The target was a helix-turn-helix domain-containing protein from Mycobacteriaceae.

Target sequence: MTDTIAVTATDPDTEAVDEVLGREEAANYLKISLPTFMDLIKRGELRAAKVGRQWRIKRSWIEEYLENAAAASA

Starting nanobody binder, with both chains numbered sequentially: QLQLVESGGGLVQAGGSLRLSCTASGSTILMGWFRQGPGKEREFVASIFWVGGNTYYVDSVKGRFTISRDNAKNTLYLQMNSLKSEDTAVYYCAAVRFEDGRPVLHWGKGTRVTVSS

This is the structural model for those sequences.
């Protein structure tokens, strides 16, 4: 056993926890335009950090945002 | 307009298995299953993210249900094993996609699962 148990037990996706996205990458992840993505940040709806001149968005912050949006609709 | 069509529900004896499917008419960023049992509020069952494939389950189904997705077919699956009478519910496919700059949760019409003892 294999890949199934190890993958399931240890978080199967190496990008999911540590992946840090720039603003264009994050907008593409959400399948929205960069201006729309920046509006989410400006409104405080999506967590993002500005490190020097660059925006950094963790994949987990995007996932939390989507989970919260889904929960509010339920 | 995003459409979600569920299938695979039916009558099954306790201990049995069933596989639900949900086909989306377009791309999504998050899909999942909710269920509503008789006299109960709708509850989250499982979800899966488009990128990375992270999955989440309500505790009562962990180890028994497996969510998966075939991205090429825009199809979501729920493999339900070791079914119990308390799993009896209408199972709803749900998906998140941005509409007009906001994340919108879309729902299927549901598929009924009845677990008899």
């Amino acid at each position: 056993m294999t890949d199934t148990i190890a993958v399931t037990a240890t978080d199967p996706d190496t990008e999911a926890v540590d992946e840090v996205l720039g603003r264009e990458e994050a907008a593409n992840y959400l399948k929205i335009s960069l201006p729309t993505f920046m509006d989410l940040i400006k409104r405080g709806e999506l967590r993002a950090a500005k490190v020097g001149r660059q925006w950094r968005i963790k994949r987990s912050w995007i996932e939390e945002y989507l989970e919260n949006a889904a929960a509010a609709s339920a | 307009q995003l459409q979600l069509v569920e299938s695979g529900g039916g009558l099954v004896q306790a201990g049995g298995s069933l596989r639900l499917s949900c086909t989306a008419s377009g791309s999504t960023i998050l899909m999942g299953w909710f269920r509503q049992g008789p006299g109960k509020e709708r509850e989250f069952v499982a979800s899966i993210f488009w990128v990375g494939g992270n999955t989440y389950y309500v505790d009562s189904v962990k180890g028994r249900f497996t969510i998966s997705r075939d991205n090429a077919k825009n199809t979501l699956y729920l493999q339900m094993n070791s079914l119990k009478s308390e799993d009896t519910a209408v199972y709803y496919c749900a998906a998140v996609r941005f509409e007009d700059g906001r994340p919108v949760l879309h729902w299927g019409k549901g598929t009924r699962v009845t677990v008899s003892s």

All structures and effects were predicted by computer, with nothing measured in the laboratory.

Step 1, F98W, enlarged a binder ring that lay against target L30, I32, L40 and Y65. Predicted binding was greatly reduced. The variant could not be placed reliably, but this hydrophobic patch may have lacked room for tryptophan.

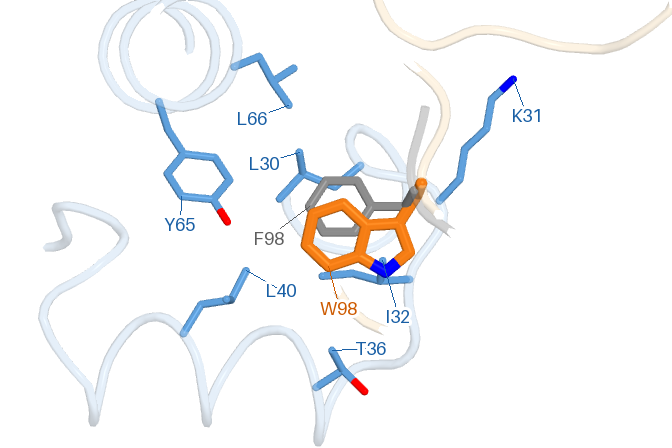
F98W near target L30, I32, L40 and Y65, with the old side chain gray, the new one orange and target residues blue. Here and below, any dashes link polar atoms that lie close in one sampled model; the description keeps to bonds found in a majority of the models.

In step 2, P103N replaced a binder proline that touched target Y65 and A69. This was predicted to weaken binding severely. No dependable pose emerged; asparagine may have sacrificed both nonpolar contact and loop rigidity.

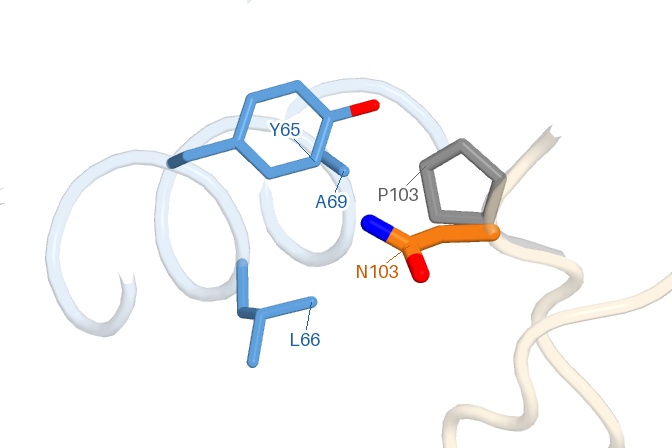
P103N, laid onto the earlier pose, beside target Y65, L66 and A69.

Step 3, F98N, put a small amide in place of the binder ring contacting target L30, I32, L40 and Y65. Predicted binding was reduced, though less than with tryptophan. The pose was uncertain, but the two substitutions suggested that phenylalanine suited the patch in both size and hydrophobicity.

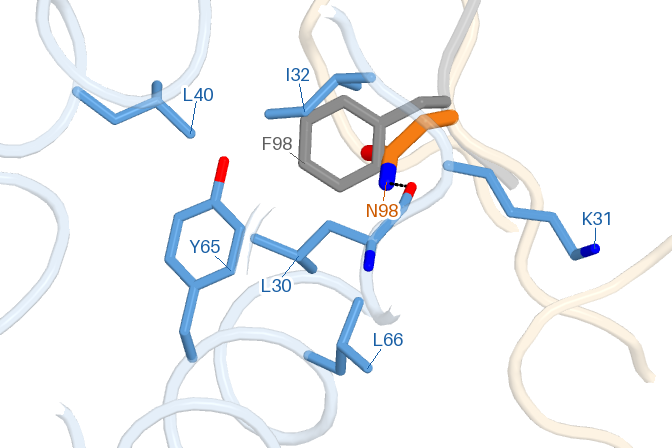
F98N among target L30, I32, L40 and Y65.

G53Y, in step 4, altered a binder glycine with no consistent target contact. Predicted binding was essentially unchanged, and the starting sequence remained the working design. Although the pose moved, tyrosine found no stable partner either, which probably explained the neutral result.

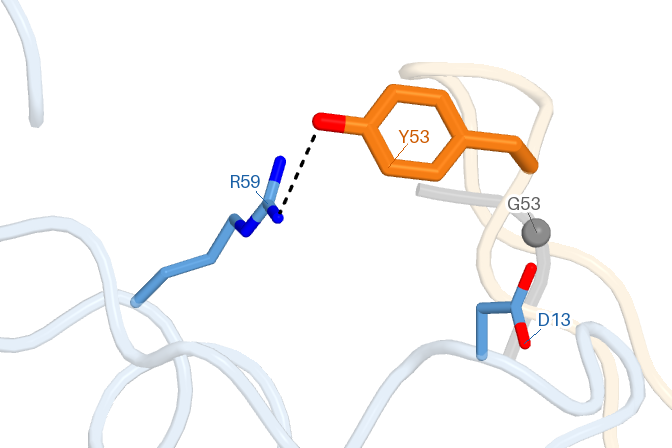
G53Y with target D13 and R59.

Step 5 introduced G52S where the binder only grazed target R59. Predicted binding was improved, and the mutation entered the working design. In a shifted pose, serine rested against target R59 and hydrogen-bonded to E63, so its hydroxyl probably gave the loop an extra anchor.

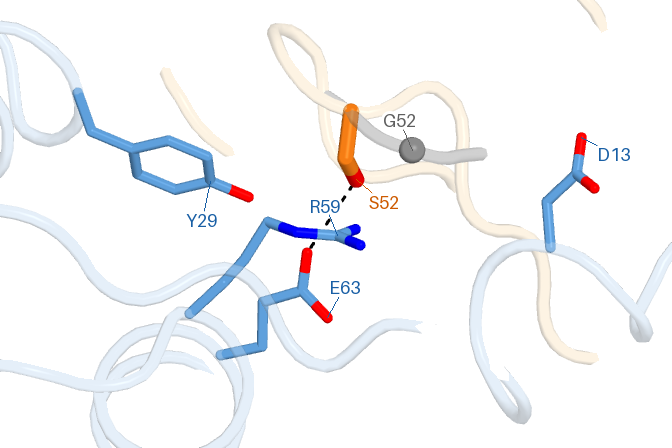
G52S near target Y29, R59 and E63.

In step 6, S52T added a methyl group to that serine, which engaged target R59 and E63. Predicted binding was sharply reduced, so serine stayed. The binder repositioned, and threonine touched target Y29 instead of either former partner. Branching next to the backbone may have been hard to accommodate.

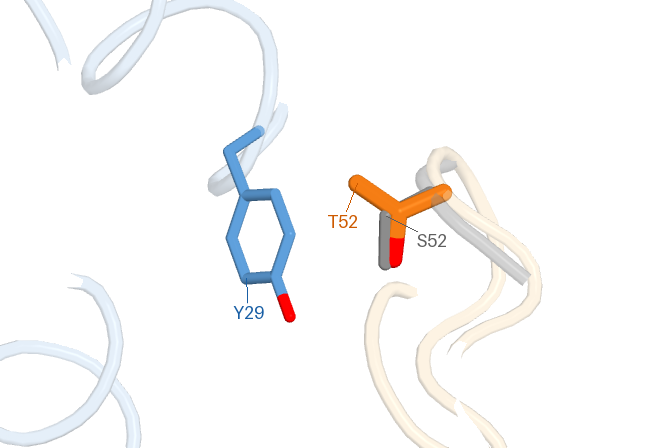
S52T beside target Y29, with the old binder laid onto the new pose.

Step 7, N54Y, replaced a binder asparagine hydrogen-bonded to target E63. The mutation was predicted to weaken binding greatly. Its contacts could not be assigned with confidence, but a bulky ring was perhaps unable to reproduce the polar link.

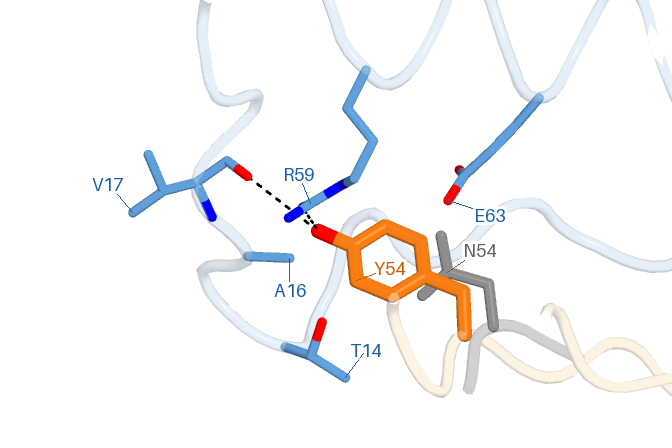
N54Y near target V17, R59 and E63.

With V96L, step 8 lengthened a binder side chain that scarcely reached target L66 and A70. This was predicted to strengthen binding and was carried forward. Leucine packed against target L66, and the closer hydrophobic fit apparently outweighed a lost contact between binder P103 and target Y65.

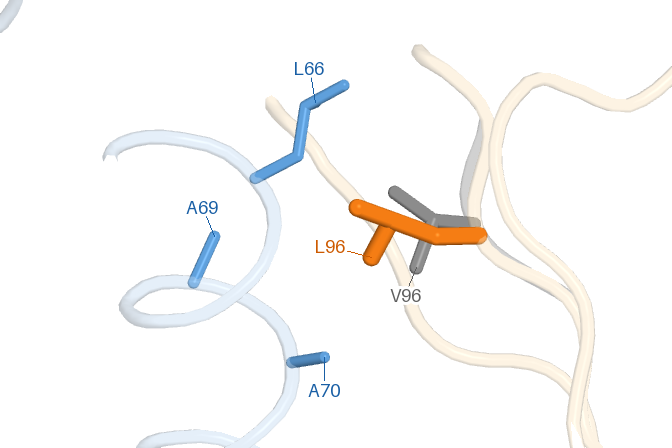
V96L beside target L66, A69 and A70.

Step 9, N54R, revisited the binder's hydrogen bond from asparagine to target E63. Predicted binding was about unchanged, and asparagine was retained. Arginine formed a salt bridge with E63 but brought positive charge close to target R59, which also lost its packing with binder S52. The gain and the costs may have cancelled.

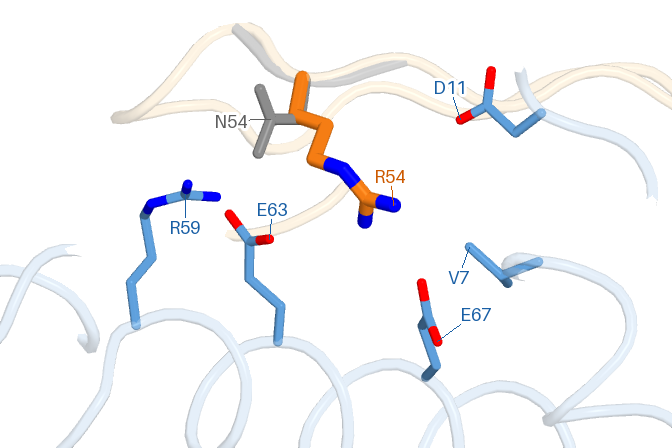
N54R near target R59, E63 and E67, with the old binder laid onto the new pose.

In step 10, L96F exchanged the binder leucine resting on target L66 for an aromatic residue. Predicted binding was greatly reduced. No trustworthy pose was obtained; the wider, stiffer ring may have overfilled a space that suited leucine.

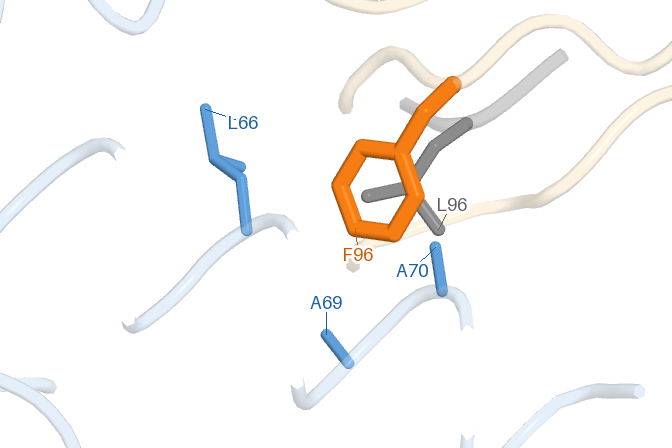
L96F beside target L66, A69 and A70.

Step 11, F49R, substituted a binder ring that spanned target E63, L66 and E67. It was predicted to weaken binding severely, and the placement became uncertain. Despite the two nearby carboxylates, this site probably depended on nonpolar packing against leucine and the glutamates' carbon chains.

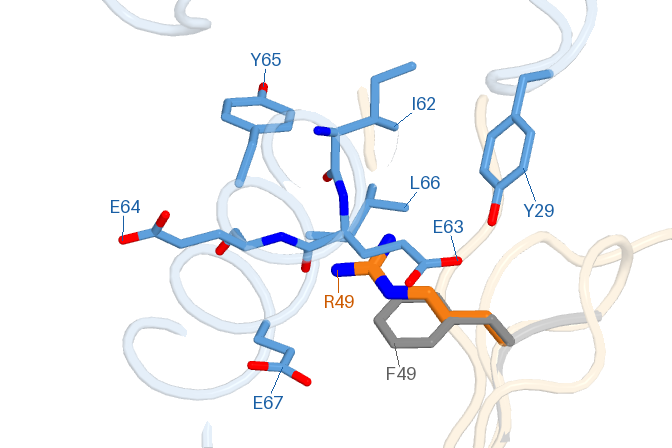
F49R, laid onto the earlier pose, near target E63, L66 and E67.

Step 12 combined S52H and L96F, changing the binder serine at target R59 and E63 and the leucine at target L66. Predicted binding was sharply reduced, with no reliable pose. Because L96F alone had been similarly damaging, the effect of histidine could not be judged.

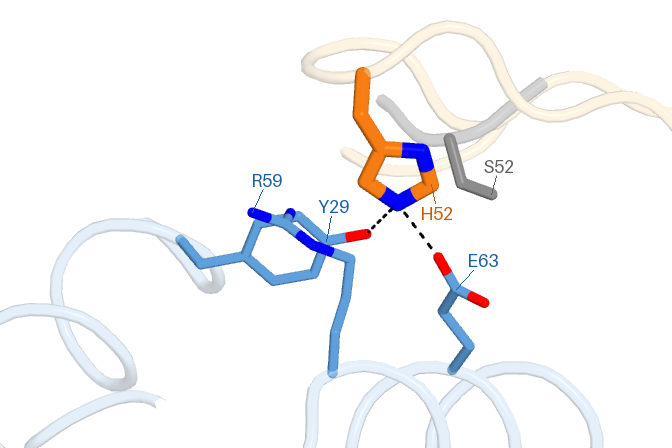
S52H near target Y29, R59 and E63.

Step 13 paired L30D with P103L, at binder positions touching target L66 and A69, respectively. Together they were predicted to weaken binding greatly, leaving the contacts unresolved. Aspartate may have put charge against a hydrophobic surface, and losing proline may have loosened the loop, but neither mutation was tested alone.

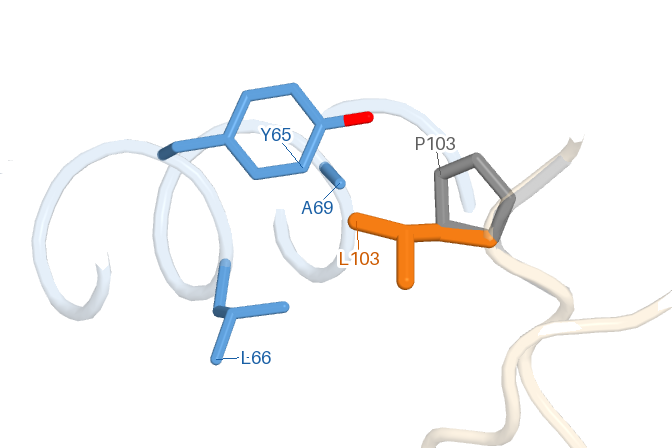
P103L, laid onto the earlier pose, beside target Y65, L66 and A69.

Step 14 introduced S52Y and Y56N. Binder S52 had engaged target R59 and E63, while binder Y56 only brushed target E63 and E67. Predicted binding was improved, and both joined the working design. Binder Y52 gave up the hydrogen bond to E63 but lay against target Y29 and R59, and binder N56 hydrogen-bonded to target E67. The broader packing, the new polar link or both could have been responsible.

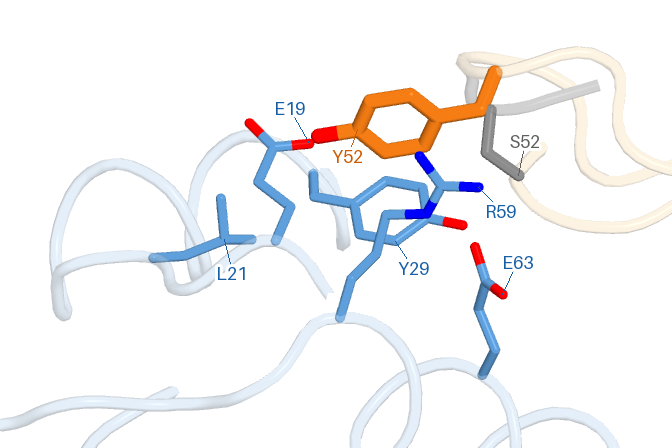
S52Y near target Y29, R59 and E63.

In step 15, Y52W enlarged the binder ring lying against target Y29 and R59. Predicted binding was effectively unchanged, so tyrosine stayed. Tryptophan kept both partners and reached target I62 and E63, while binder N54 gained a hydrogen bond to target R59. The contacts did not explain the lack of benefit.

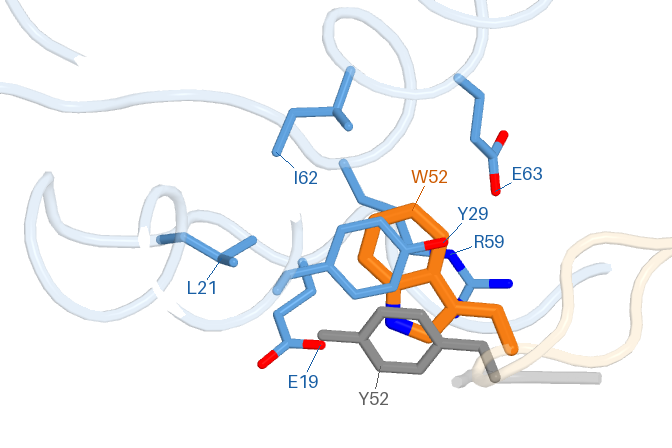
Y52W among target Y29, R59, I62 and E63.

Step 16, S27N, changed a binder serine that touched target K31. This left predicted binding about unchanged, and serine was kept. Asparagine made the same contact, suggesting that either small polar residue sufficed.

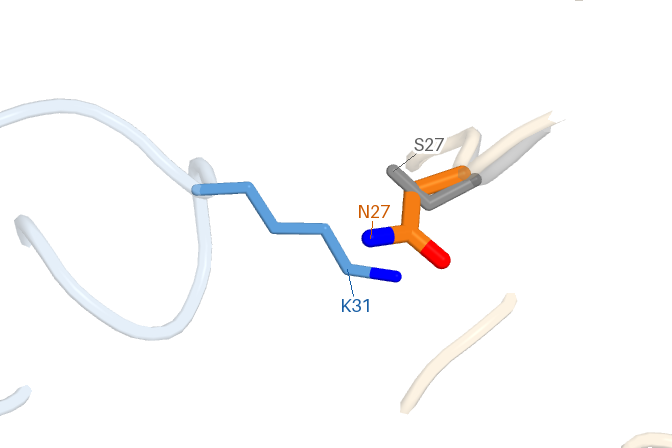
S27N beside target K31.

L96G, in step 17, removed the binder side chain packed against target L66. Predicted binding was greatly reduced, and leucine was retained. Glycine made no consistent contact; elsewhere, binder L30 gained contact with target E67 and binder L105 lost target A74. Removing leucine probably left a gap in the hydrophobic interface.

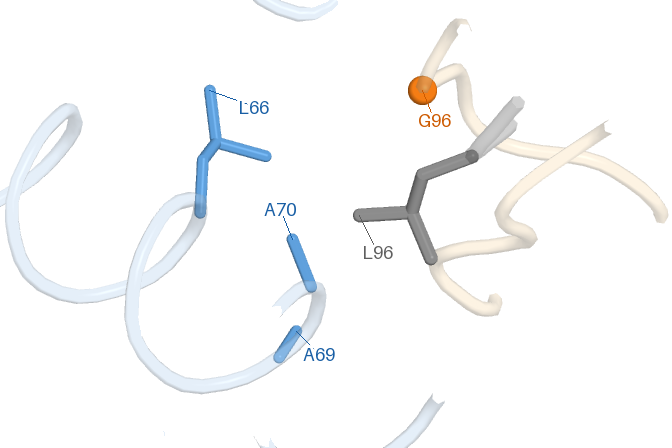
L96G beside target L66, A69 and A70.

The best design was the one from step 14. It carried G52Y, Y56N and V96L relative to the start, with greatly improved predicted binding and a confidently modelled interface.

Final binder sequence: QLQLVESGGGLVQAGGSLRLSCTASGSTILMGWFRQGPGKEREFVASIFWVYGNTNYVDSVKGRFTISRDNAKNTLYLQMNSLKSEDTAVYYCAALRFEDGRPVLHWGKGTRVTVSS

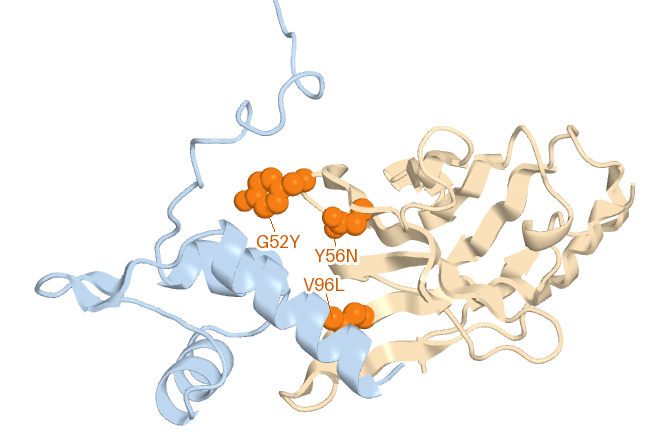
The final complex, with the target pale blue, the binder pale orange and side chains differing from the start as orange spheres.

Overall, the predictions favored closely fitted hydrophobic side chains around target L66, bordered by polar links to its acidic neighbors. Binder I29, L30, F49 and L96 converged on that leucine, while binder F98 covered target L30, I32, L40 and Y65. Leucine was the best of four residues at binder position 96, and phenylalanine was preferred at 49 and 98. Proline was favored at 103, where it again touched both target Y65 and A69 in the final model. Binder L105 extended the contact to target A70, S73 and A74, although it was never varied.

On the polar side, the favored design used asparagines at binder positions 54 and 56 to hydrogen-bond with target E63 and E67. Alongside N56, either tyrosine or tryptophan at 52 served against target Y29 and R59. The predictions argued against threonine at 52, tyrosine at 54, arginine at 49, asparagine at 103, glycine or phenylalanine at 96, and tryptophan or asparagine at 98.